The target here is the NADAR domain-containing protein, and the binder is a 67-residue minibinder.

Target sequence: MEKFTFFWRTASPFSQWHPADFTVNGISYTSAEQYMMHQKALLFGDQAIADKILKASSASVQKKLGRQVAGFNQEIWEANCKRIVYEGNHAKFTQNEDLLAALLATRGTTLVEASPDDRIWGVGLAEEDPRIRHRRTWRGTNWLGEILTRLRDEIGSD

Starting binder: RRREEEEVAKKFERKAPKLYEELKKAFEKNGLDIEKLYEFLGEYKDVDIEDDADIYEDMLAFIIKQQ

All the structures and outcomes below were computed, not measured, so the effects on binding are model predictions and an experiment might show something different.

The first variant carried Asp58His, on helix 4 of the binder. It was predicted to be strongly damaging, so the starting design remained the baseline. Asp58 had packed against the target's Ser58 and Ser60, and its side chain had hydrogen-bonded to Ser60 and to the backbone of Ala59 and Ser60. With His58 the model could not settle on a dependable placement. Histidine is bulkier and lacks aspartate's negative charge, which probably suits this cluster of small polar groups less well.

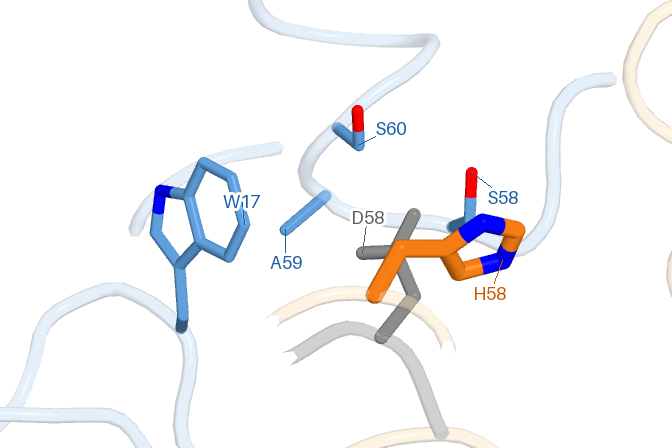
Close-up of Asp58His, with the old side chain in gray, the new one in orange and the target's Trp17, Ser58, Ala59 and Ser60 in blue. Only one of the repeated predictions is pictured each time, with dashes for its possible hydrogen bonds; only those that persist from model to model count as bonds in the text.

Next came Asp58Tyr + Ile64Arg, both on helix 4. This pair underperformed the baseline in silico by a wide margin, and the baseline did not change. Ile64 had packed on the target's His18 and Pro19, while Asp58 made the serine contacts just described. Neither new side chain was placed reliably. Tyrosine gives up the acid and arginine puts a charge where a greasy side chain had been, so either could be at fault, and the pair can't say which.

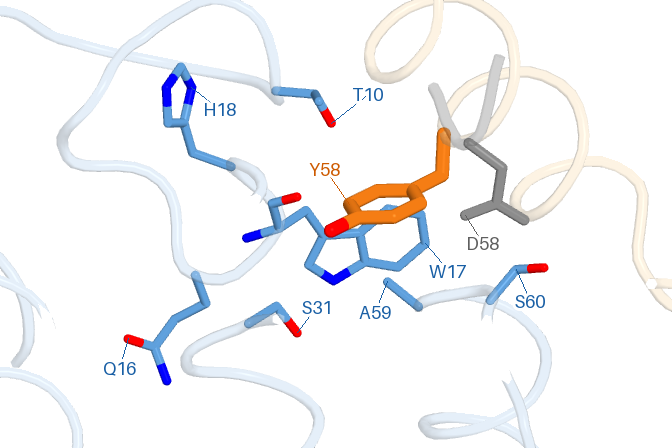
Close-up of Asp58Tyr, the variant laid onto the earlier design's pose, with the target's Thr10, Gln16, Trp17, His18, Ser31, Ala59 and Ser60.

The following variant combined Glu57Leu + Asp58Glu, neighbors on helix 4. Predicted affinity decreased sharply, and the starting design stayed in place. Glu57 had formed a salt bridge with the target's Arg9, hydrogen-bonded to Thr10 and its backbone, and packed against Arg9, Thr10 and Trp17. Leucine can do none of the polar work. Glu58 keeps the charge but is longer than aspartate, which may matter too. Again the model gave no trustworthy pose, and the two effects can't be separated.

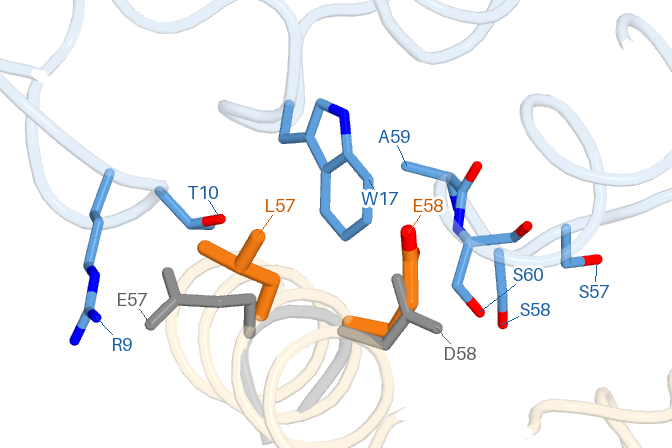
Close-up of Asp58Glu and Glu57Leu, the variant laid onto the earlier design's pose, with the target's Arg9, Thr10, Trp17, Ser57, Ser58, Ala59 and Ser60.

Then came Glu43Asp + Asp54Arg, on helices 3 and 4. The pair was predicted to be highly deleterious, and the baseline held. Asp43 looked comfortable: it packed on the target's Ser57 and Ser58 and hydrogen-bonded to Ser58 and its backbone. Asp54, however, had formed a salt bridge with the target's Lys63, and Arg54 instead sat near both Lys63 and Arg67. Like charges repel, so the arginine is the likelier problem, although the two replacements were not tested apart. A new salt bridge from the binder's Lys65 to the target's Asp21 did not make up the loss.

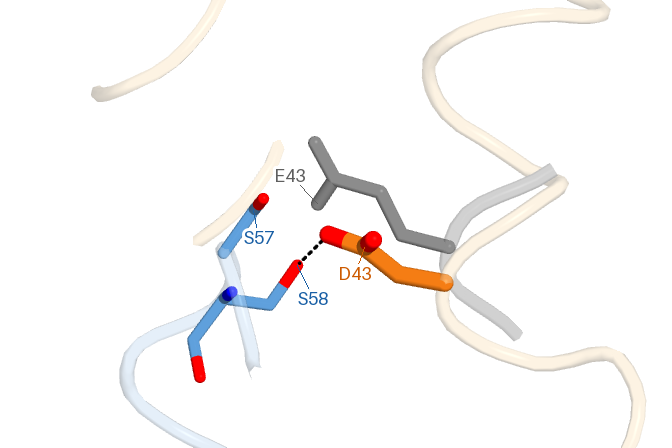
Close-up of Glu43Asp, with the target's Ser57 and Ser58.

Glu50Asp + Leu60Ile changed a loop residue and a helix 4 residue. This variant outperformed the baseline in silico and became the new baseline. Ile60 packed on the target's Thr10 and Ala11, where Leu60 had touched only Thr10. Asp50, being shorter, made only marginal contact with the target's Lys64, to which Glu50 had been salt-bridged. The added packing may have helped, but the contacts don't settle how the credit divides.

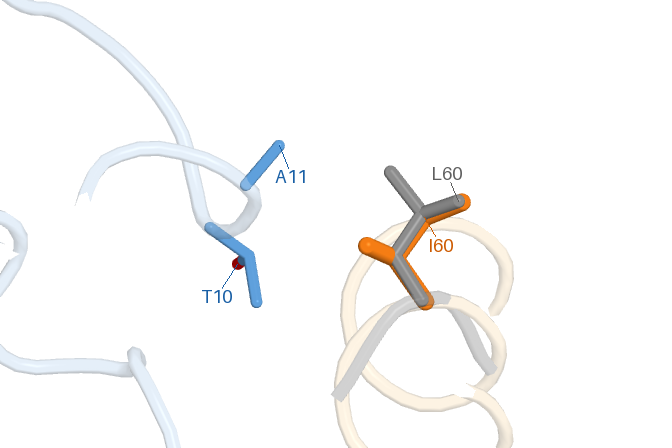
Close-up of Leu60Ile, with the target's Thr10 and Ala11.

On that new baseline, Asp48Gln + Ile49Tyr altered two adjacent loop residues. The pair was predicted to be neutral, so it was not carried forward. Residue 48 bonds to the target's Lys64 through its own backbone, and that bond survived the change of side chain. Residue 49 had no lasting contact with the target before or after. The binder's Glu43 lost its packing on Val61, with no visible penalty.

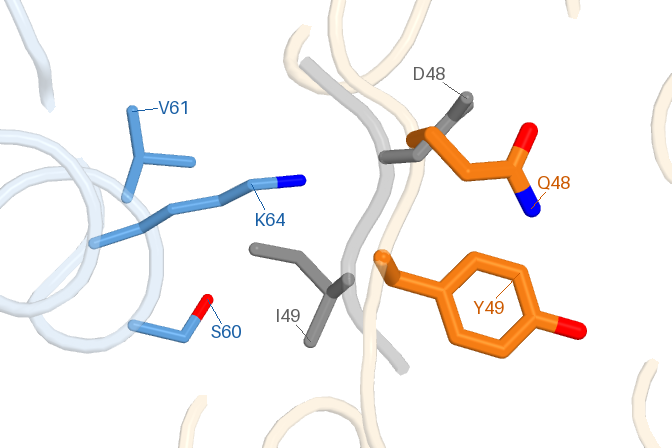
Close-up of Asp48Gln and Ile49Tyr, with the target's Ser60, Val61 and Lys64.

Tyr44Leu, on helix 3, was tried alone. It was predicted to be severely damaging, and the baseline was kept. Tyr44 had packed on the target's Val61, whereas Leu44 found no stable partner. Nearby, the binder's Glu43 also lost its hydrogen bonds to Ser57 and its packing on Ser58. Leucine is smaller and lacks the aromatic ring, so it probably can't fill the same space.

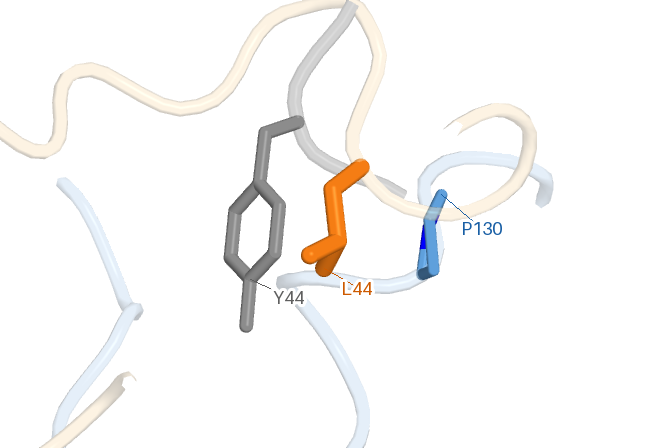
Close-up of Tyr44Leu, the old binder laid onto the new pose, with the target's Pro130.

Tyr44Trp + Ile49Asp returned to the same helix 3 position and added a loop change. Predicted affinity fell heavily, and the baseline stood. Tryptophan keeps an aromatic ring but is larger than tyrosine and has no hydroxyl, and the model could not place it with any assurance. Ile49 had not been touching the target, which points toward Trp44, though the pairing leaves that unproven.

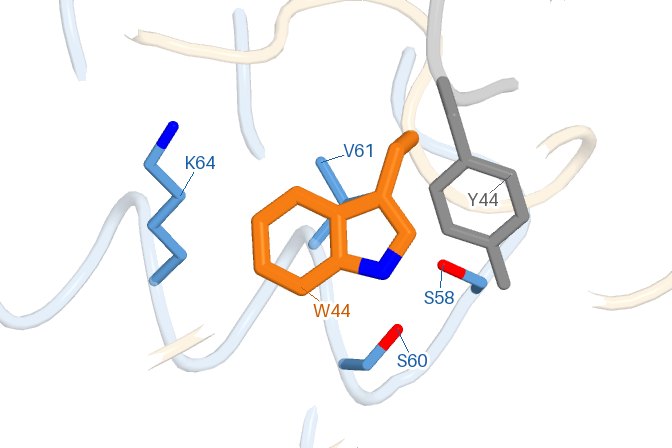
Close-up of Tyr44Trp, with the target's Ser58, Ser60, Val61 and Lys64.

Glu43Trp + Lys65Ile joined a helix 3 change to one on helix 4. The variant underperformed badly in silico and was dropped. Glu43 had hydrogen-bonded to Ser57 and its backbone while packing on Ala56, Ser57, Ser58 and Val61. Trp43 kept only the packing on the two serines. Ile65 still rested on Pro19, as Lys65 had. Elsewhere, the salt bridge from the binder's Asp54 to Lys63 vanished. Losing a polar side chain beside serines is a plausible cause, but not an isolated one.

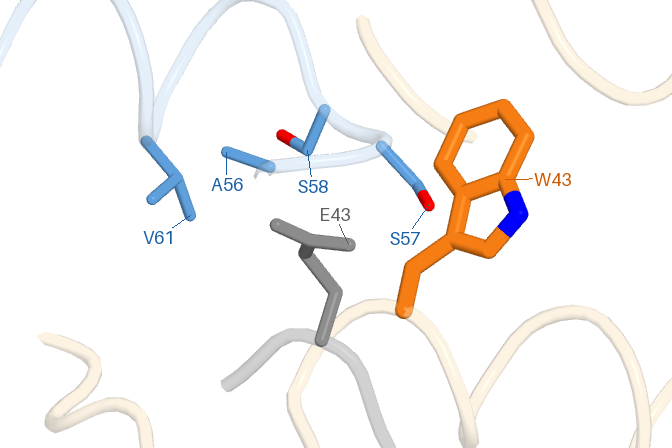
Close-up of Glu43Trp, with the target's Ala56, Ser57, Ser58 and Val61.

Glu57Trp put a large aromatic on helix 4 by itself. It was predicted to be very deleterious, and the baseline remained. Trp57 still packed against the target's Arg9, Thr10 and Trp17, but the salt bridge to Arg9 and the hydrogen bonds to Thr10 were gone. Since the packing persisted, the missing charge and polar contacts are the likely reason.

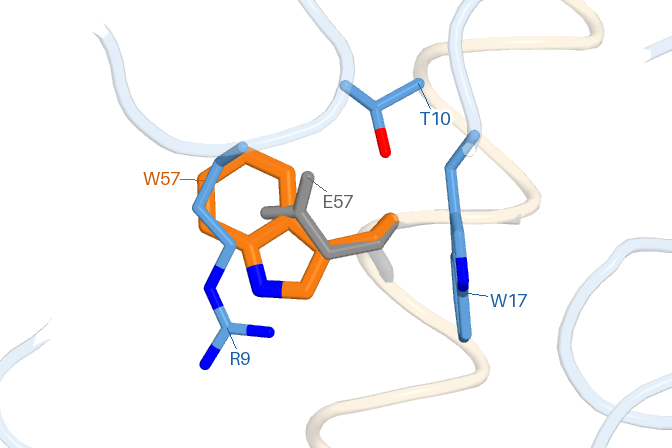
Close-up of Glu57Trp, with the target's Arg9, Thr10 and Trp17.

Asp58Tyr + Ala61Phe placed two aromatics on helix 4. Predicted affinity dropped a long way, leaving the baseline as it was. Asp58 lost its network with Ser60 and Ala59, and the small Ala61, which had packed on the target's Pro19, became a bulky ring. Neither was modelled in a credible position. Both changes add size, and the result can't be assigned to one of them.

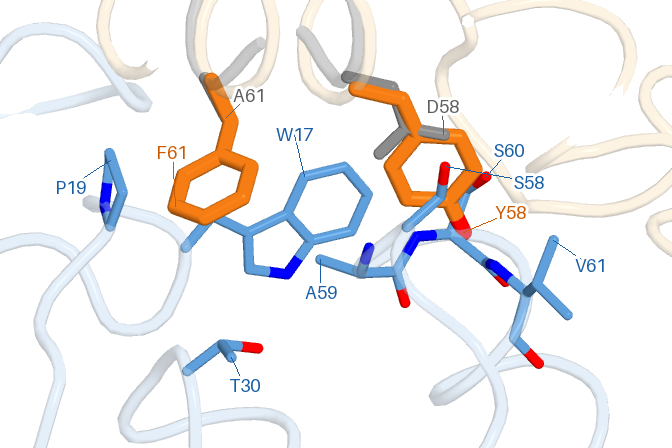
Close-up of Asp58Tyr and Ala61Phe, the variant laid onto the earlier design's pose, with the target's Trp17, Pro19, Thr30, Ser58, Ala59, Ser60 and Val61.

Glu57His + Ala61Gln touched two more helix 4 contacts. This was another variant predicted to be strongly damaging, and it was not kept. Histidine cannot supply glutamate's negative charge to the target's Arg9, and glutamine is larger and more polar than the alanine that had sat against Pro19. The pose was too uncertain to show which mattered more.

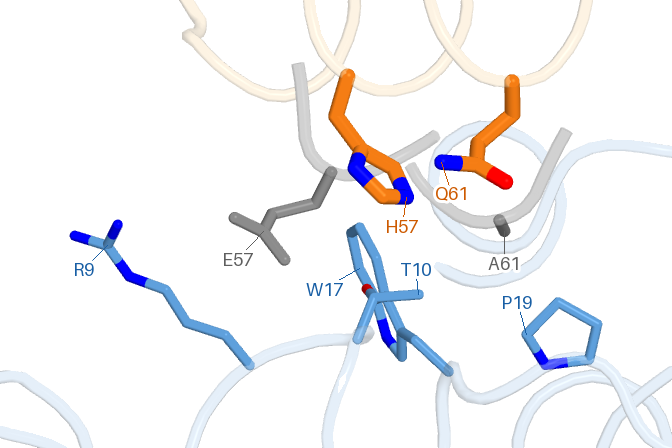
Close-up of Glu57His and Ala61Gln, with the target's Arg9, Thr10, Trp17 and Pro19.

Ile49Tyr, in the loop, was now tested without a partner. It was predicted to be tolerated, neither gaining nor losing noticeably, and the baseline stayed. Ile49 had no lasting contact, and Tyr49 only grazed the target's Lys64. A side chain that does so little at the interface would be expected to have little effect.

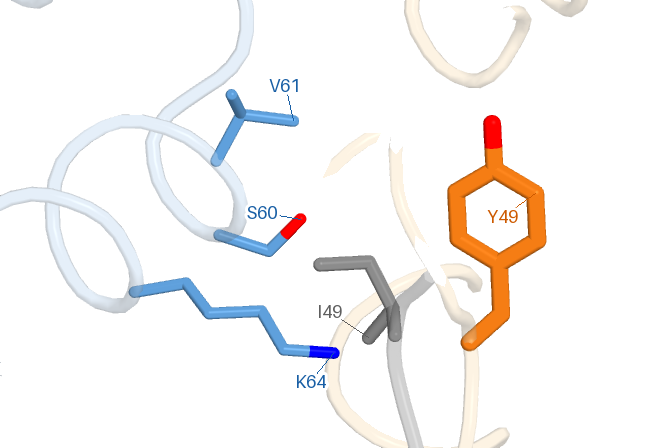
Close-up of Ile49Tyr, with the target's Ser60, Val61 and Lys64.

Ala61Met, alone on helix 4, was predicted to be severely deleterious, and the baseline was retained. Ala61 had packed on the target's Pro19, and with Met61 the model lost any reliable placement. Methionine is also nonpolar, so its extra size is the more likely trouble.

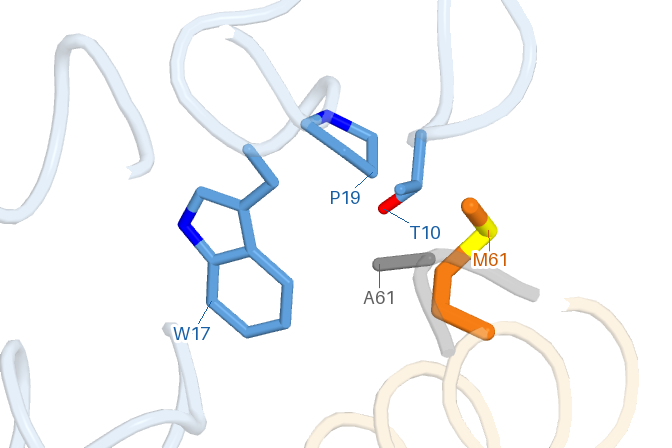
Close-up of Ala61Met, with the target's Thr10, Trp17 and Pro19.

Lys65Leu, further along helix 4, came out predicted as neutral, and the baseline was unchanged. Both side chains packed on the target's Pro19. Lysine's charge had no partner in the baseline, so losing it probably cost little.

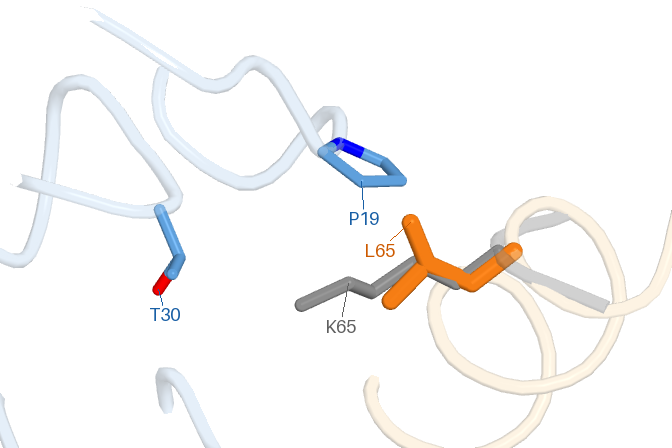
Close-up of Lys65Leu, with the target's Pro19 and Thr30.

Asp52Glu, at a helix 4 position facing no target residue, was predicted to be advantageous, and it became the new baseline. Neither side chain had a steady contact with the target, and the only recorded shift was a loss, that of the binder's Val47 packing on Val61. The contacts therefore don't explain the gain.

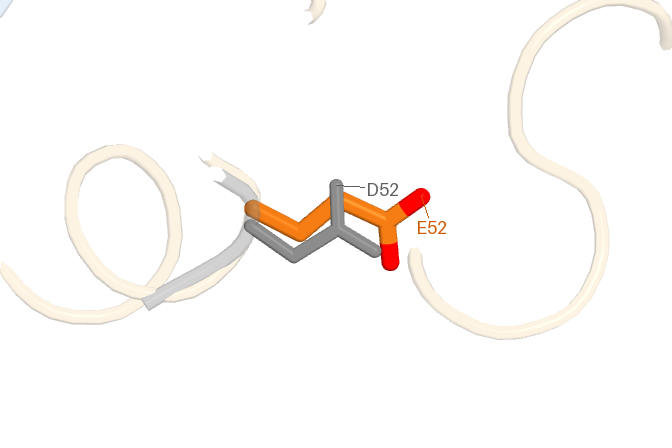
Close-up of Asp52Glu, where no target residue is close enough to be drawn.

Asp58Tyr + Ile64Phe, tried on this newer baseline, underperformed in silico by a large margin and was rejected. Asp58 had kept its hydrogen bonds to Ser60 and to the backbone of Ala59 and Ser60, and Ile64 its packing on Pro19. The model placed neither aromatic with conviction. Tyrosine has no negative charge to offer the serine cluster, but phenylalanine's bulk may have contributed.

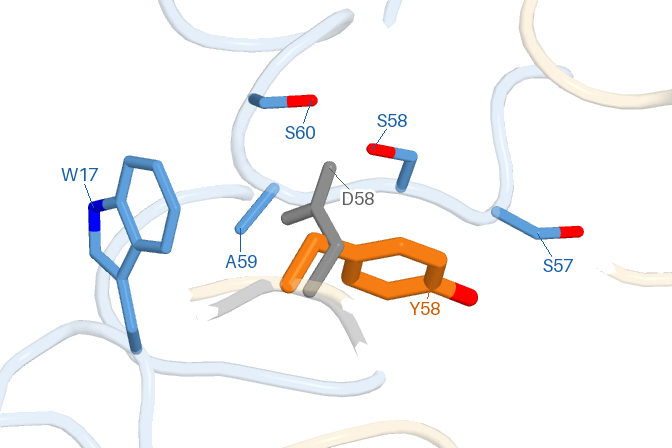
Close-up of Asp58Tyr, with the target's Trp17, Ser57, Ser58, Ala59 and Ser60.

Glu13Lys + Asp54Glu paired a helix 1 residue away from the target with a helix 4 contact. The variant was predicted to be tolerated, with no real change, so the baseline carried on. Glu54 preserved both the packing on the target's Trp17 and the salt bridge with Lys63, as expected of another acid. Residue 13 touched nothing on the target in either form.

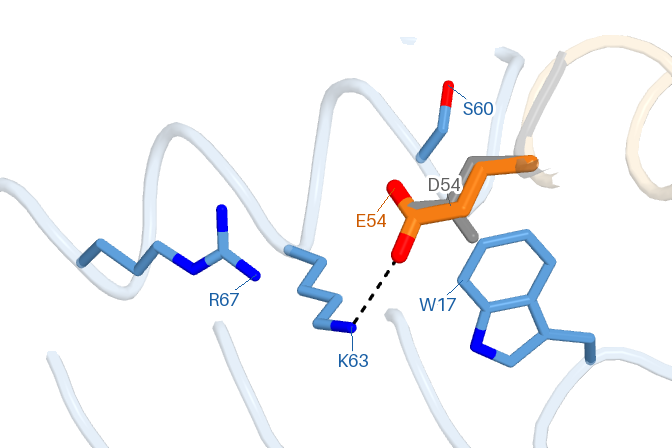
Close-up of Asp54Glu, with the target's Trp17, Ser60, Lys63 and Arg67.

Glu43Gln + Lys65Ala changed helices 3 and 4 together. Its predicted affinity was about level with the baseline, which stayed. Gln43 still hydrogen-bonded to Ser57 and to the backbone of Ser58, despite losing its charge and its packing. Ala65 made only slight contact with Pro19. Hydrogen bonding may therefore count for more than charge at position 43.

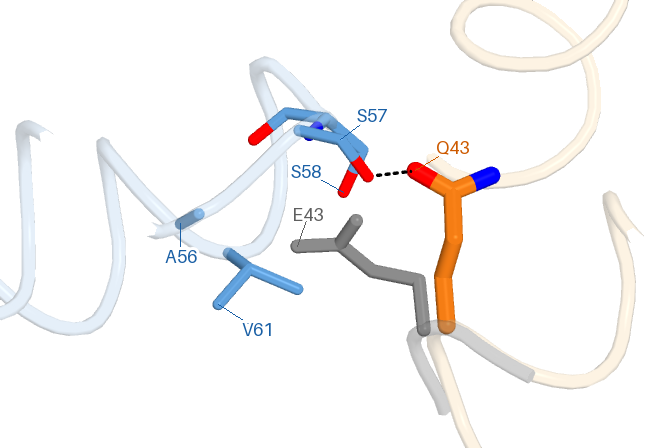
Close-up of Glu43Gln, with the target's Ala56, Ser57, Ser58 and Val61.

That was the final variant, which leaves the Asp52Glu design as the overall best. It differs from the start by Glu50Asp, Leu60Ile and Asp52Glu, and is predicted to bind better than the starting design.

Best design: RRREEEEVAKKFERKAPKLYEELKKAFEKNGLDIEKLYEFLGEYKDVDIDDEADIYEDMIAFIIKQQ

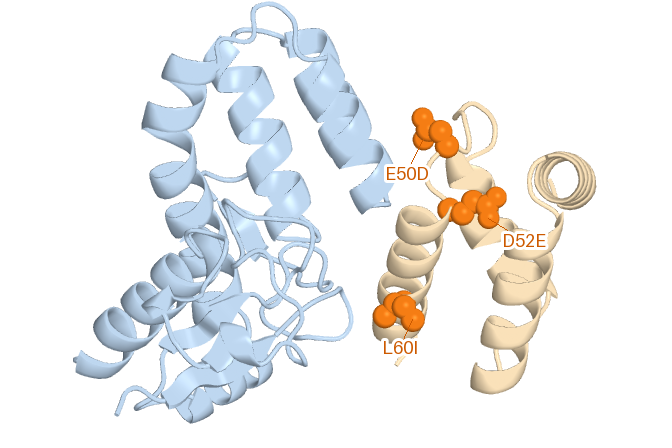
The whole final complex, with the target in pale blue, the binder in pale orange and the side chains that differ from the start as orange spheres.

As for what this target wants, the predictions favor an acid-rich helix 4. Position 58 should stay aspartate, facing the target's Ser58, Ala59 and Ser60: histidine failed alone, and tyrosine and glutamate failed in pairs. Position 57 should stay glutamate for Arg9 and Thr10, since tryptophan kept the packing and still lost heavily. Position 54 needs an acid near Lys63. Glutamate served as well as aspartate there, while arginine was part of a poor pair.

Position 61 should stay small against Pro19: methionine failed alone, and phenylalanine and glutamine failed in company. Isoleucine at 60 belongs to an improved pair, and at 64 it is the safe choice, though its replacements were only tried alongside Asp58Tyr. On helix 3, keep tyrosine at 44, and at 43 a side chain that can hydrogen-bond to the serines, either glutamate or glutamine. Positions 49 and 65 look forgiving, as leucine at 65 and tyrosine at 49 were each neutral alone. The gain from glutamate at 52 is worth keeping, but without a contact to explain it, it is a weak basis for a general rule.